# Fitting a minibinder to a DUF2577 protein

How can a small helical protein cover a surface that mixes oily side chains, charged groups and exposed backbone? Burying hydrocarbon is favorable, but polar groups that lose their water need new partners. A site on a DUF2577 domain-containing protein from Bacillaceae poses this problem to a 63-residue, two-helix minibinder.

Target sequence: MKDRLEGNGAARLIQLMRHHGYNKDVDIELATITSAPPNIKVKIDNMNIELDRDDLIVARYLTKHKRQVKIDGGATVEIEYQDELKVGDRVIVVSANNGQLYFVIDKAVIY

Starting binder: PSPEQIEIRQQMQDLGQEVIDLILNDLGSPAGQRRIKQLTKQIMRLQARLRRAKARDAAEANQ

In silico complex, binder last:
């Protein structure tokens, strides 16, 4: 399992796709969440169309989920991450198959 | 939603998560890129099945 800096990982992805000419079947977009999960909707920046849950697959770590942890080598406890995508969140979206399927891969920070 | 729709959505999520993991971890390799294309095609076939299942279930609900 890889320890990740989410913002750093997304920036690296964008750079690799540009360097390798990966745009043949896949493209990278910025988008805004316009409706919160579970009926998630996303507005892609240069599109005049809003995508809905049938068009989107969201990375599991961006959803509410549970993890098991040990504190100081003691008993295992369960932590539930309550963080969910919210209206107004900026996200990085990868489009595939000529814009027929979209993957929400990470949140974005614009500096 | 019917059991069929639930099963199809679960399969799409599992394959979609594999695509996301490849994008984040293995995008720079030709093997990773080929696998992404392969999985994306499978997801599109499941999406078509889901569409048909949704239409069938809606027709049954409107009897």
């Amino acid at each position: 399992m890889k320890d990740r800096l989410e913002g750093n990982g997304a920036a690296r992805l964008i750079q690799l796709m540009r360097h390798h000419g990966y745009n043949k079947d896949v493209d990278i977009e910025l988008a805004t969440i316009t409706s919160a999960p579970p009926n998630i909707k996303v507005k892609i920046d240069n599109m005049n169309i809003e995508l809905d849950r049938d068009d989107l697959i969201v990375a599991r770590y961006l959803t509410k989920h549970k993890r098991q942890v040990k504190i100081d080598g003691g008993a295992t406890v369960e932590i539930e991450y309550q963080d969910e995508l919210k209206v107004g969140d900026r996200v990085i979206v990868v489009s595939a198959n000529n814009g027929q399927l979209y993957f929400v891969i990470d949140k974005a920070v614009i500096y | 939603p019917s059991p069929e729709q639930i099963e199809i959505r679960q399969q799409m999520q599992d394959l979609g998560q594999e695509v996301i993991d490849l994008i984040l971890n293995d995008l720079g390799s030709p093997a990773g890129q080929r696998r992404i294309k392969q999985l994306t095609k499978q997801i599109m076939r499941l999406q078509a099945r889901l569409r048909r299942a949704k239409a069938r279930d809606a027709a049954e609900a409107n009897q």

All structures and binding outcomes here are computed rather than measured. Mutations are always in the binder, and each mutant is built from and compared with the baseline, the best design so far.

## Mutant 1

Arg9, in the first helix, pairs with target Asp54 near the like-charged Arg53, while Val19 rests on target Phe103. Does asparagine in place of Arg9, with leucine in place of Val19, sacrifice predicted binding strength?

Result: Yes, predicted strength is sacrificed. No reliable bound structure emerges, so a lost salt bridge or an ill-fitting leucine can only be suspected.

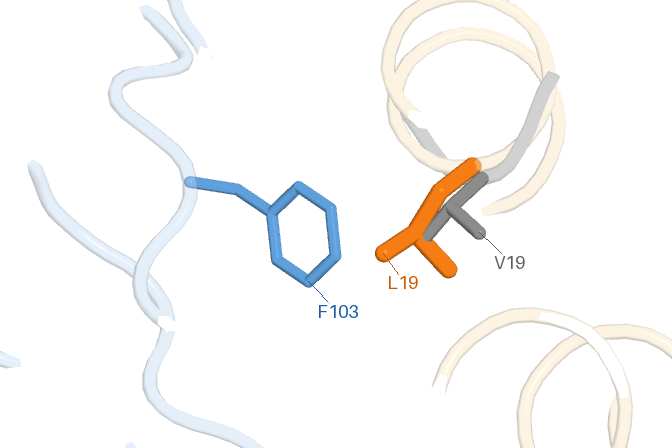
Leucine (orange) in place of Val19 (gray), overlaid on the baseline pose beside target Phe103 (blue). These views use one predicted model apiece and draw its polar contacts as dashes; only those that persist from model to model count as bonds in the text.

## Mutant 2

Met12 and Gln13 graze target Ile57, and Gln13 also brushes target Val58 and Arg60. Do arginine in place of Met12 and phenylalanine in place of Gln13 improve or worsen modelled binding?

Result: They improve it in the model, and both enter the baseline. Arg12 hydrogen-bonds to the target backbone at Arg53, Asp54 and Leu56, while Phe13 lies against target Arg60. Binder Gln17 gains a hydrogen bond to target Val58's backbone. Arginine suits backbone carbonyls, and an aromatic ring suits arginine's flat cation, so either mutation could be responsible.

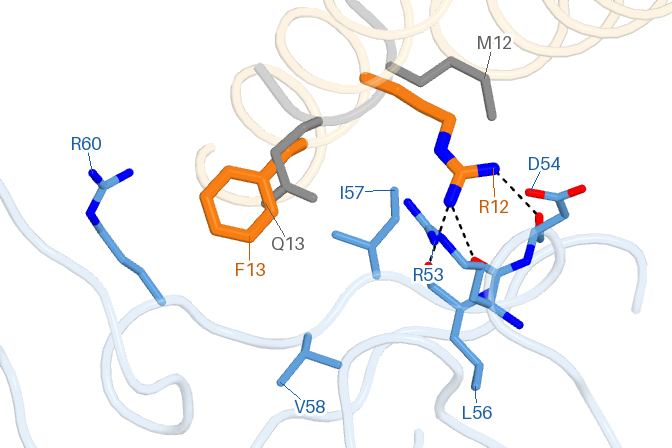
Arginine in place of Met12 and phenylalanine in place of Gln13, with target Arg53, Asp54, Leu56 and Arg60.

## Mutant 3

Phe13 leans on target Arg60. Gln17 hydrogen-bonds to the target backbone at Val58 and Arg60, as Gln47 does at Asp54. How is computed affinity affected by glutamine in place of Phe13, aspartate in place of Gln17 and arginine in place of Gln47?

Result: Computed affinity decreases. Asp17 and Arg47 form salt bridges with target Arg60 and Asp55, respectively, but the ring and Gln17's backbone bonds are gone, and binder Arg12 loses contacts. The new charge pairs apparently fail to compensate.

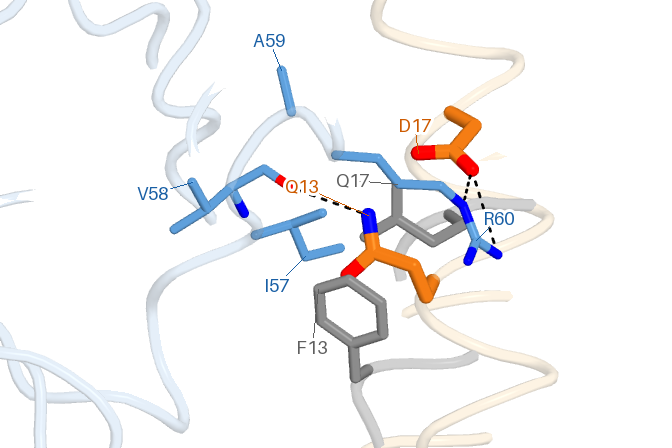
Aspartate in place of Gln17 and glutamine in place of Phe13, with target Val58 and Arg60.

## Mutant 4

Arg12 bonds to the target backbone. In the second helix, Gln33 touches target Tyr22, and Arg45 has no lasting partner. Would methionine in place of Arg12, arginine in place of Gln33 and alanine in place of Arg45 be expected to strengthen, weaken or preserve binding?

Result: They weaken it greatly, by this estimate. The model cannot place the binder with confidence, leaving the cause unresolved.

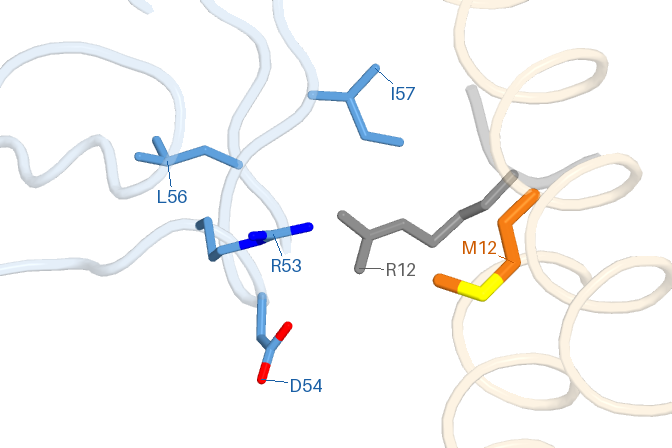
Methionine in place of Arg12, with target Arg53, Asp54, Leu56 and Ile57.

## Mutant 5

Pro1 makes no steady contact, while Gln47 bonds to target Asp54's backbone. With serine in place of Pro1 and lysine in place of Gln47, does the binder gain or lose predicted affinity?

Result: It gains predicted affinity, and both mutations are kept. Lys47 forms a salt bridge with target Asp55, although Arg12 loses its bond to target Leu56. Ser1 finds no partner, making the charge pair the likelier cause.

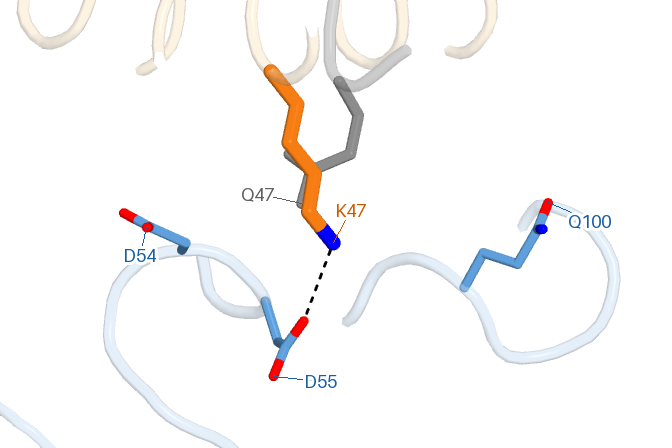
Lysine in place of Gln47, with target Asp54, Asp55 and Gln100.

## Mutant 6

Arg9 pairs with target Asp54, Phe13 meets target Arg60, and Ile43 nestles against target Ile57, Leu101 and Phe103. Do lysine in place of Arg9, histidine in place of Phe13 and lysine in place of Ile43 sacrifice modelled strength?

Result: Yes, modelled strength falls sharply, and no dependable complex appears. Lys43 is the chief suspect, since burying a charge among oily residues is costly, but it is not tested alone.

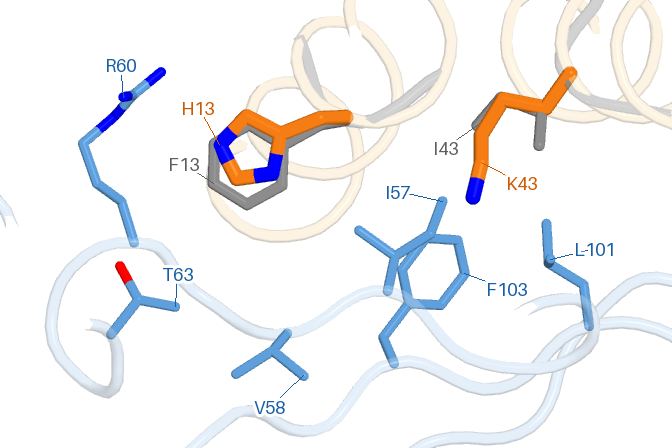
Lysine in place of Ile43 and histidine in place of Phe13, overlaid on the baseline pose with target Ile57, Arg60, Leu101 and Phe103.

## Mutant 7

Gly16 just reaches target Ile57 and Phe103, and Asp26, in the binder's loop, has no regular contact. Do methionine in place of Gly16 and valine in place of Asp26 improve or worsen predicted binding?

Result: They are predicted to worsen it severely, leaving the binder's placement uncertain. Glycine may let the helix approach more closely than methionine allows.

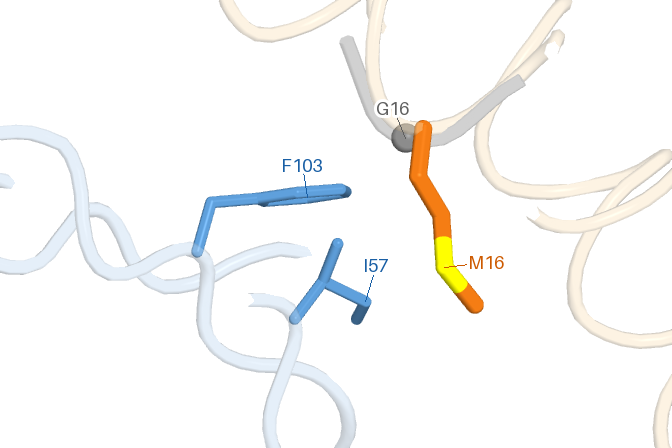
Methionine in place of Gly16, with target Ile57 and Phe103.

## Mutant 8

Phe13 contacts target Arg60, Val19 meets target Phe103, and Ile20 covers target Ala59, Phe103 and Ile105. What happens to computed affinity with glutamine in place of Phe13, glutamine in place of Val19 and leucine in place of Ile20?

Result: Computed affinity decreases steeply, with no trustworthy structure to inspect. Losing the ring, adding polarity beside target Phe103 and moving a side-chain branch could each disturb packing.

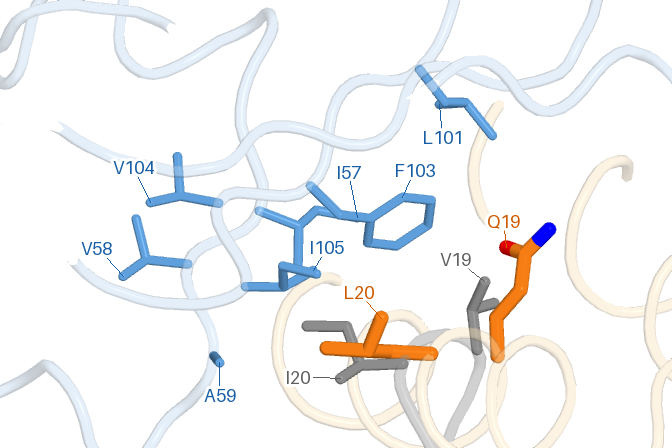
Leucine in place of Ile20 and glutamine in place of Val19, with target Ala59, Phe103 and Ile105.

## Mutant 9

Leu24 skims target Ile105, and Met44 rests on target Gln100. Are isoleucine in place of Leu24 and tryptophan in place of Met44 expected to strengthen, weaken or preserve binding?

Result: They weaken it, by this estimate. Trp44 reaches target Gln100 and Leu101, and Ile24 grazes target Tyr61. Binder Thr40 shifts from target Asn97 to Leu101 and Phe103. These contacts do not readily explain the loss.

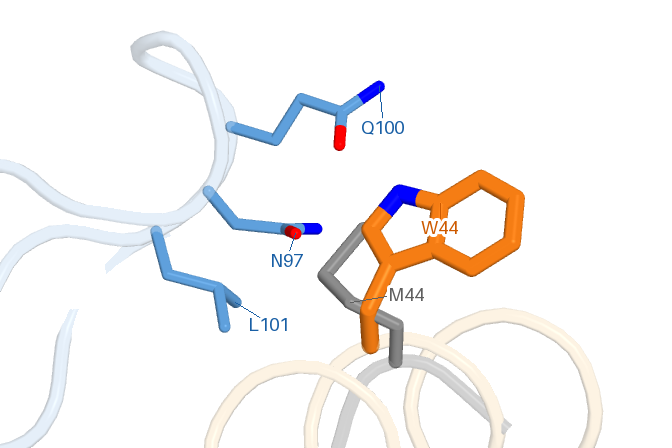
Tryptophan in place of Met44, with target Asn97, Gln100 and Leu101.

## Mutant 10

Arg12 bonds to target Asp54's backbone, and Phe13 sits on target Arg60. Does a mutant with tyrosine in place of both Arg12 and Phe13 gain or lose modelled affinity?

Result: It loses a great deal of modelled affinity. Tyr12 settles on target Ile57 without the backbone bond, while Tyr13 only brushes target Arg60 and its neighbors. Looser ring packing may contribute.

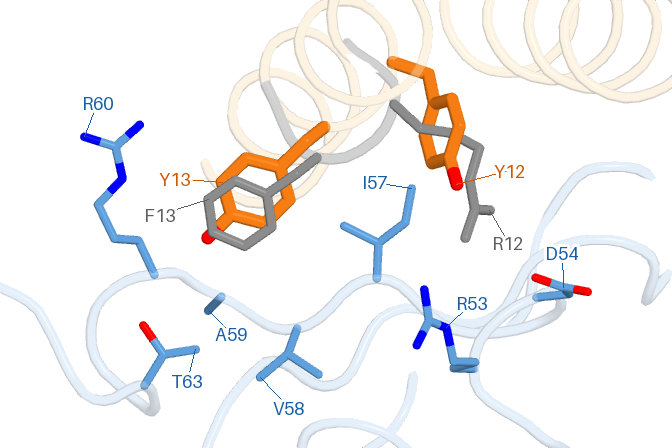
Tyrosine in place of Arg12 and Phe13, with target Asp54, Ile57 and Arg60.

## Mutant 11

Gly16 lies near target Ile57 and Phe103, while Asn25 has no consistent partner. Do isoleucine in place of Gly16 and valine in place of Asn25 sacrifice predicted strength?

Result: Yes, predicted strength drops heavily, and no convincing arrangement is found. As in mutant 7, crowding at binder position 16 is plausible, though neither mutant isolates it.

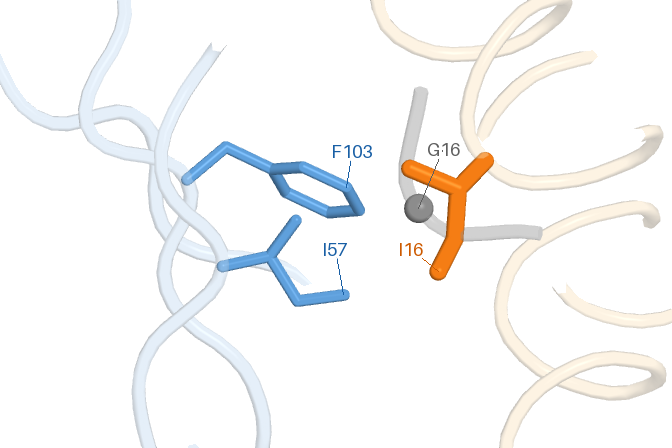
Isoleucine in place of Gly16, with target Ile57 and Phe103.

## Mutant 12

Arg12 holds target Asp54's backbone, and Ile20 fits against target Ala59, Phe103 and Ile105. Do proline in place of Arg12 and valine in place of Ile20 improve or worsen computed binding?

Result: Computed binding is far worse, and the bound geometry is unclear. Proline probably disrupts the first helix, and the shorter valine may leave a gap.

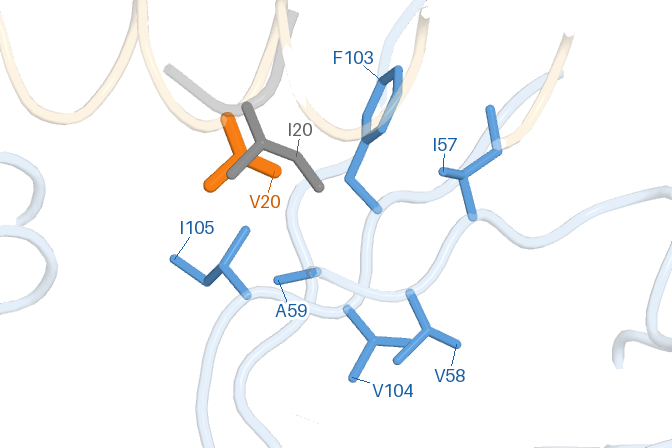
Valine in place of Ile20, overlaid on the baseline pose with target Ala59, Phe103 and Ile105.

## Mutant 13

Arg12 bonds to target Asp54, which binder Leu50 scarcely reaches. What effect do isoleucine in place of Arg12 and tyrosine in place of Leu50 have on predicted affinity?

Result: There is no discernible effect on predicted affinity, so the baseline stays. Ile12 lies against target Ile57, Tyr50 finds no stable contact, and Lys47 trades its bridge to target Asp55 for a bond to target Asp54's backbone. Hydrophobic packing may offset the lost polar contacts.

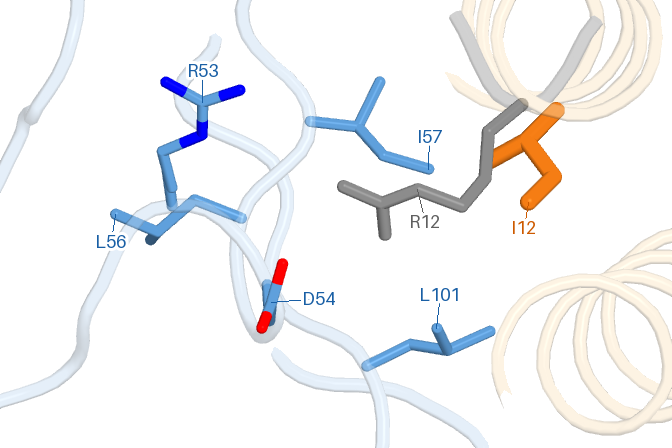
Isoleucine in place of Arg12, with target Asp54, Ile57 and Leu101.

## Mutant 14

Phe13 touches target Arg60, Val19 meets target Phe103, and the loop's Leu27 rests on target Leu13. Would you expect arginine in place of Phe13, methionine in place of Val19 and tyrosine in place of Leu27 to strengthen, weaken or preserve binding?

Result: They weaken it greatly, by the model's estimate. Tyr27 spreads over target Leu13, Leu16, Met17 and Val26, and Met19 still meets target Phe103. However, Arg13 has no steady partner, perhaps repelled by target Arg60, and binder Ile43 leaves target Ile57. Those losses may outweigh the broader loop contact.

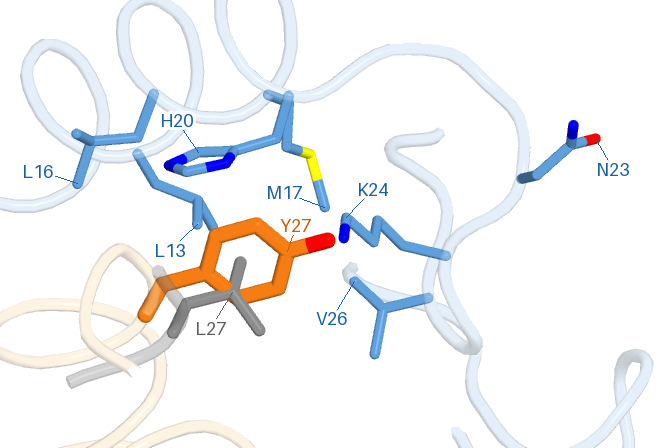
Tyrosine in place of Leu27, with target Leu13, Leu16, Met17 and Val26.

## Mutant 15

Asp14 grazes target Arg60, and Gln33 leans on target Tyr22. With tryptophan in place of Asp14 and valine in place of Gln33, does the binder gain or lose computed affinity?

Result: It loses computed affinity, although Trp14 presses on target Arg60 and Val33 still touches target Tyr22. Removing a negative charge near arginine may hurt, as may valine's low preference for helices.

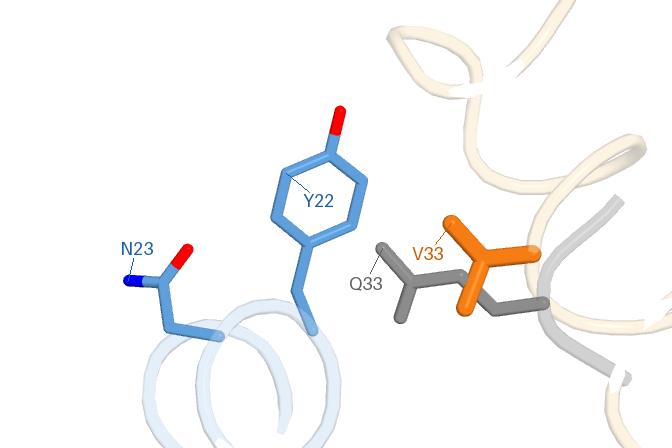
Valine in place of Gln33, with target Tyr22 and Asn23.

## Mutant 16

Arg9 bridges to target Asp54, and Ile20 covers target Ala59, Phe103 and Ile105. Do lysine in place of Arg9 and asparagine in place of Ile20 sacrifice modelled strength?

Result: Yes, much modelled strength is lost, and the binder has no well-defined position. A polar amide probably suits this oily patch poorly, though Lys9, shared with mutant 6, may also contribute.

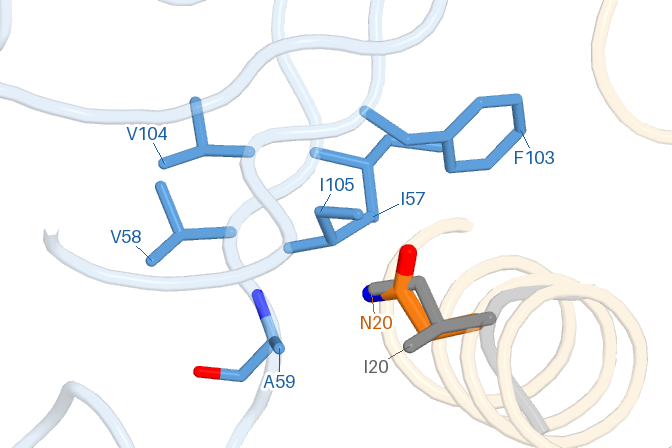
Asparagine in place of Ile20, with target Ala59, Phe103 and Ile105.

## Mutant 17

Arg12 bonds to target Asp54's backbone, while the binder's Ser29 (loop) and Ala53 (second helix) lack steady contacts. Do methionine in place of Arg12, lysine in place of Ser29 and valine in place of Ala53 improve or worsen predicted binding?

Result: They are predicted to improve it, and all are kept. Met12 only brushes target Asp54 and Ile57, and Lys29 and Val53 find no lasting partners. Binder Lys47 gains a hydrogen bond to target Gln100's backbone, which may help, but no single mutation can be credited. Met12 also appears in mutant 4, suggesting that the loss there reflects its companion mutations or the earlier baseline.

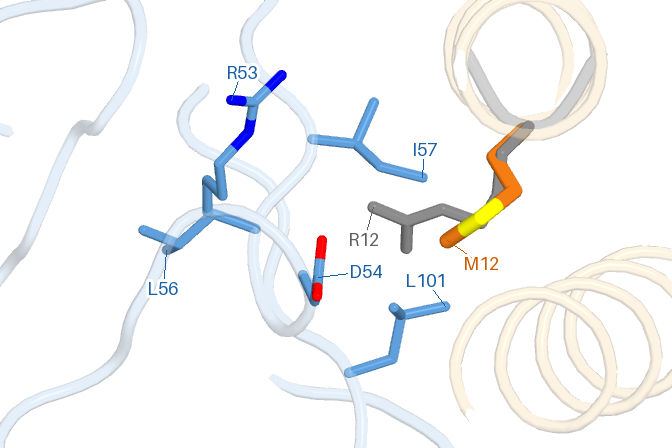
Methionine in place of Arg12, with target Asp54, Ile57 and Leu101.

## What does this target want from a binder?

Mutant 17 is the best design, predicted to bind far better than the start, with a confidently modelled interface. It carries Ser1, Phe13, Lys29, Lys47 and Val53, with position 12 back at its original methionine.

Final binder: SSPEQIEIRQQMFDLGQEVIDLILNDLGKPAGQRRIKQLTKQIMRLKARLRRVKARDAAEANQ

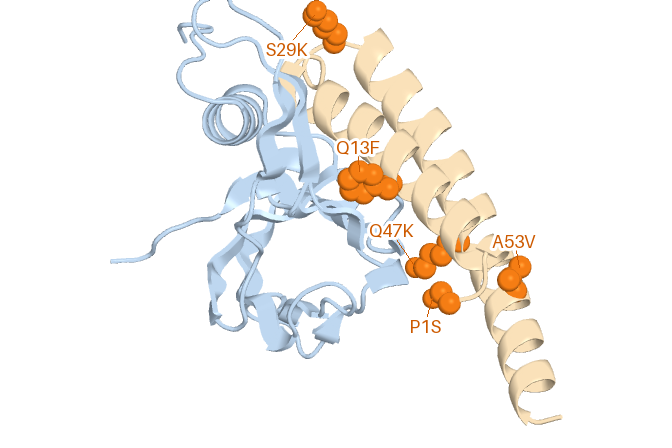
The final complex, with the target pale blue, the binder pale orange and side chains that differ from the start as orange spheres.

The predictions favor a hydrophobic center, with binder Val19, Ile20 and Ile43 around target Phe103 and tiny Gly16 alongside. Binder Ile23 and Leu27 extend this surface to target Leu13. Near target Arg60, they favor a phenyl ring at binder position 13 and a glutamine at 17 that bonds to backbone. Positive side chains meet the acids: binder Arg9 and Lys54 pair with target Asp54, Lys47 with target Asp55, and Lys37 with target Asp25. Binder position 12 is more forgiving, accepting methionine, arginine or isoleucine in some combinations.

The predictions argue against bulk at binder position 16, polar or charged groups at 19, 20 and 43, proline within the first helix, and replacing Phe13. Because every mutant combines mutations, each of these preferences remains an inference.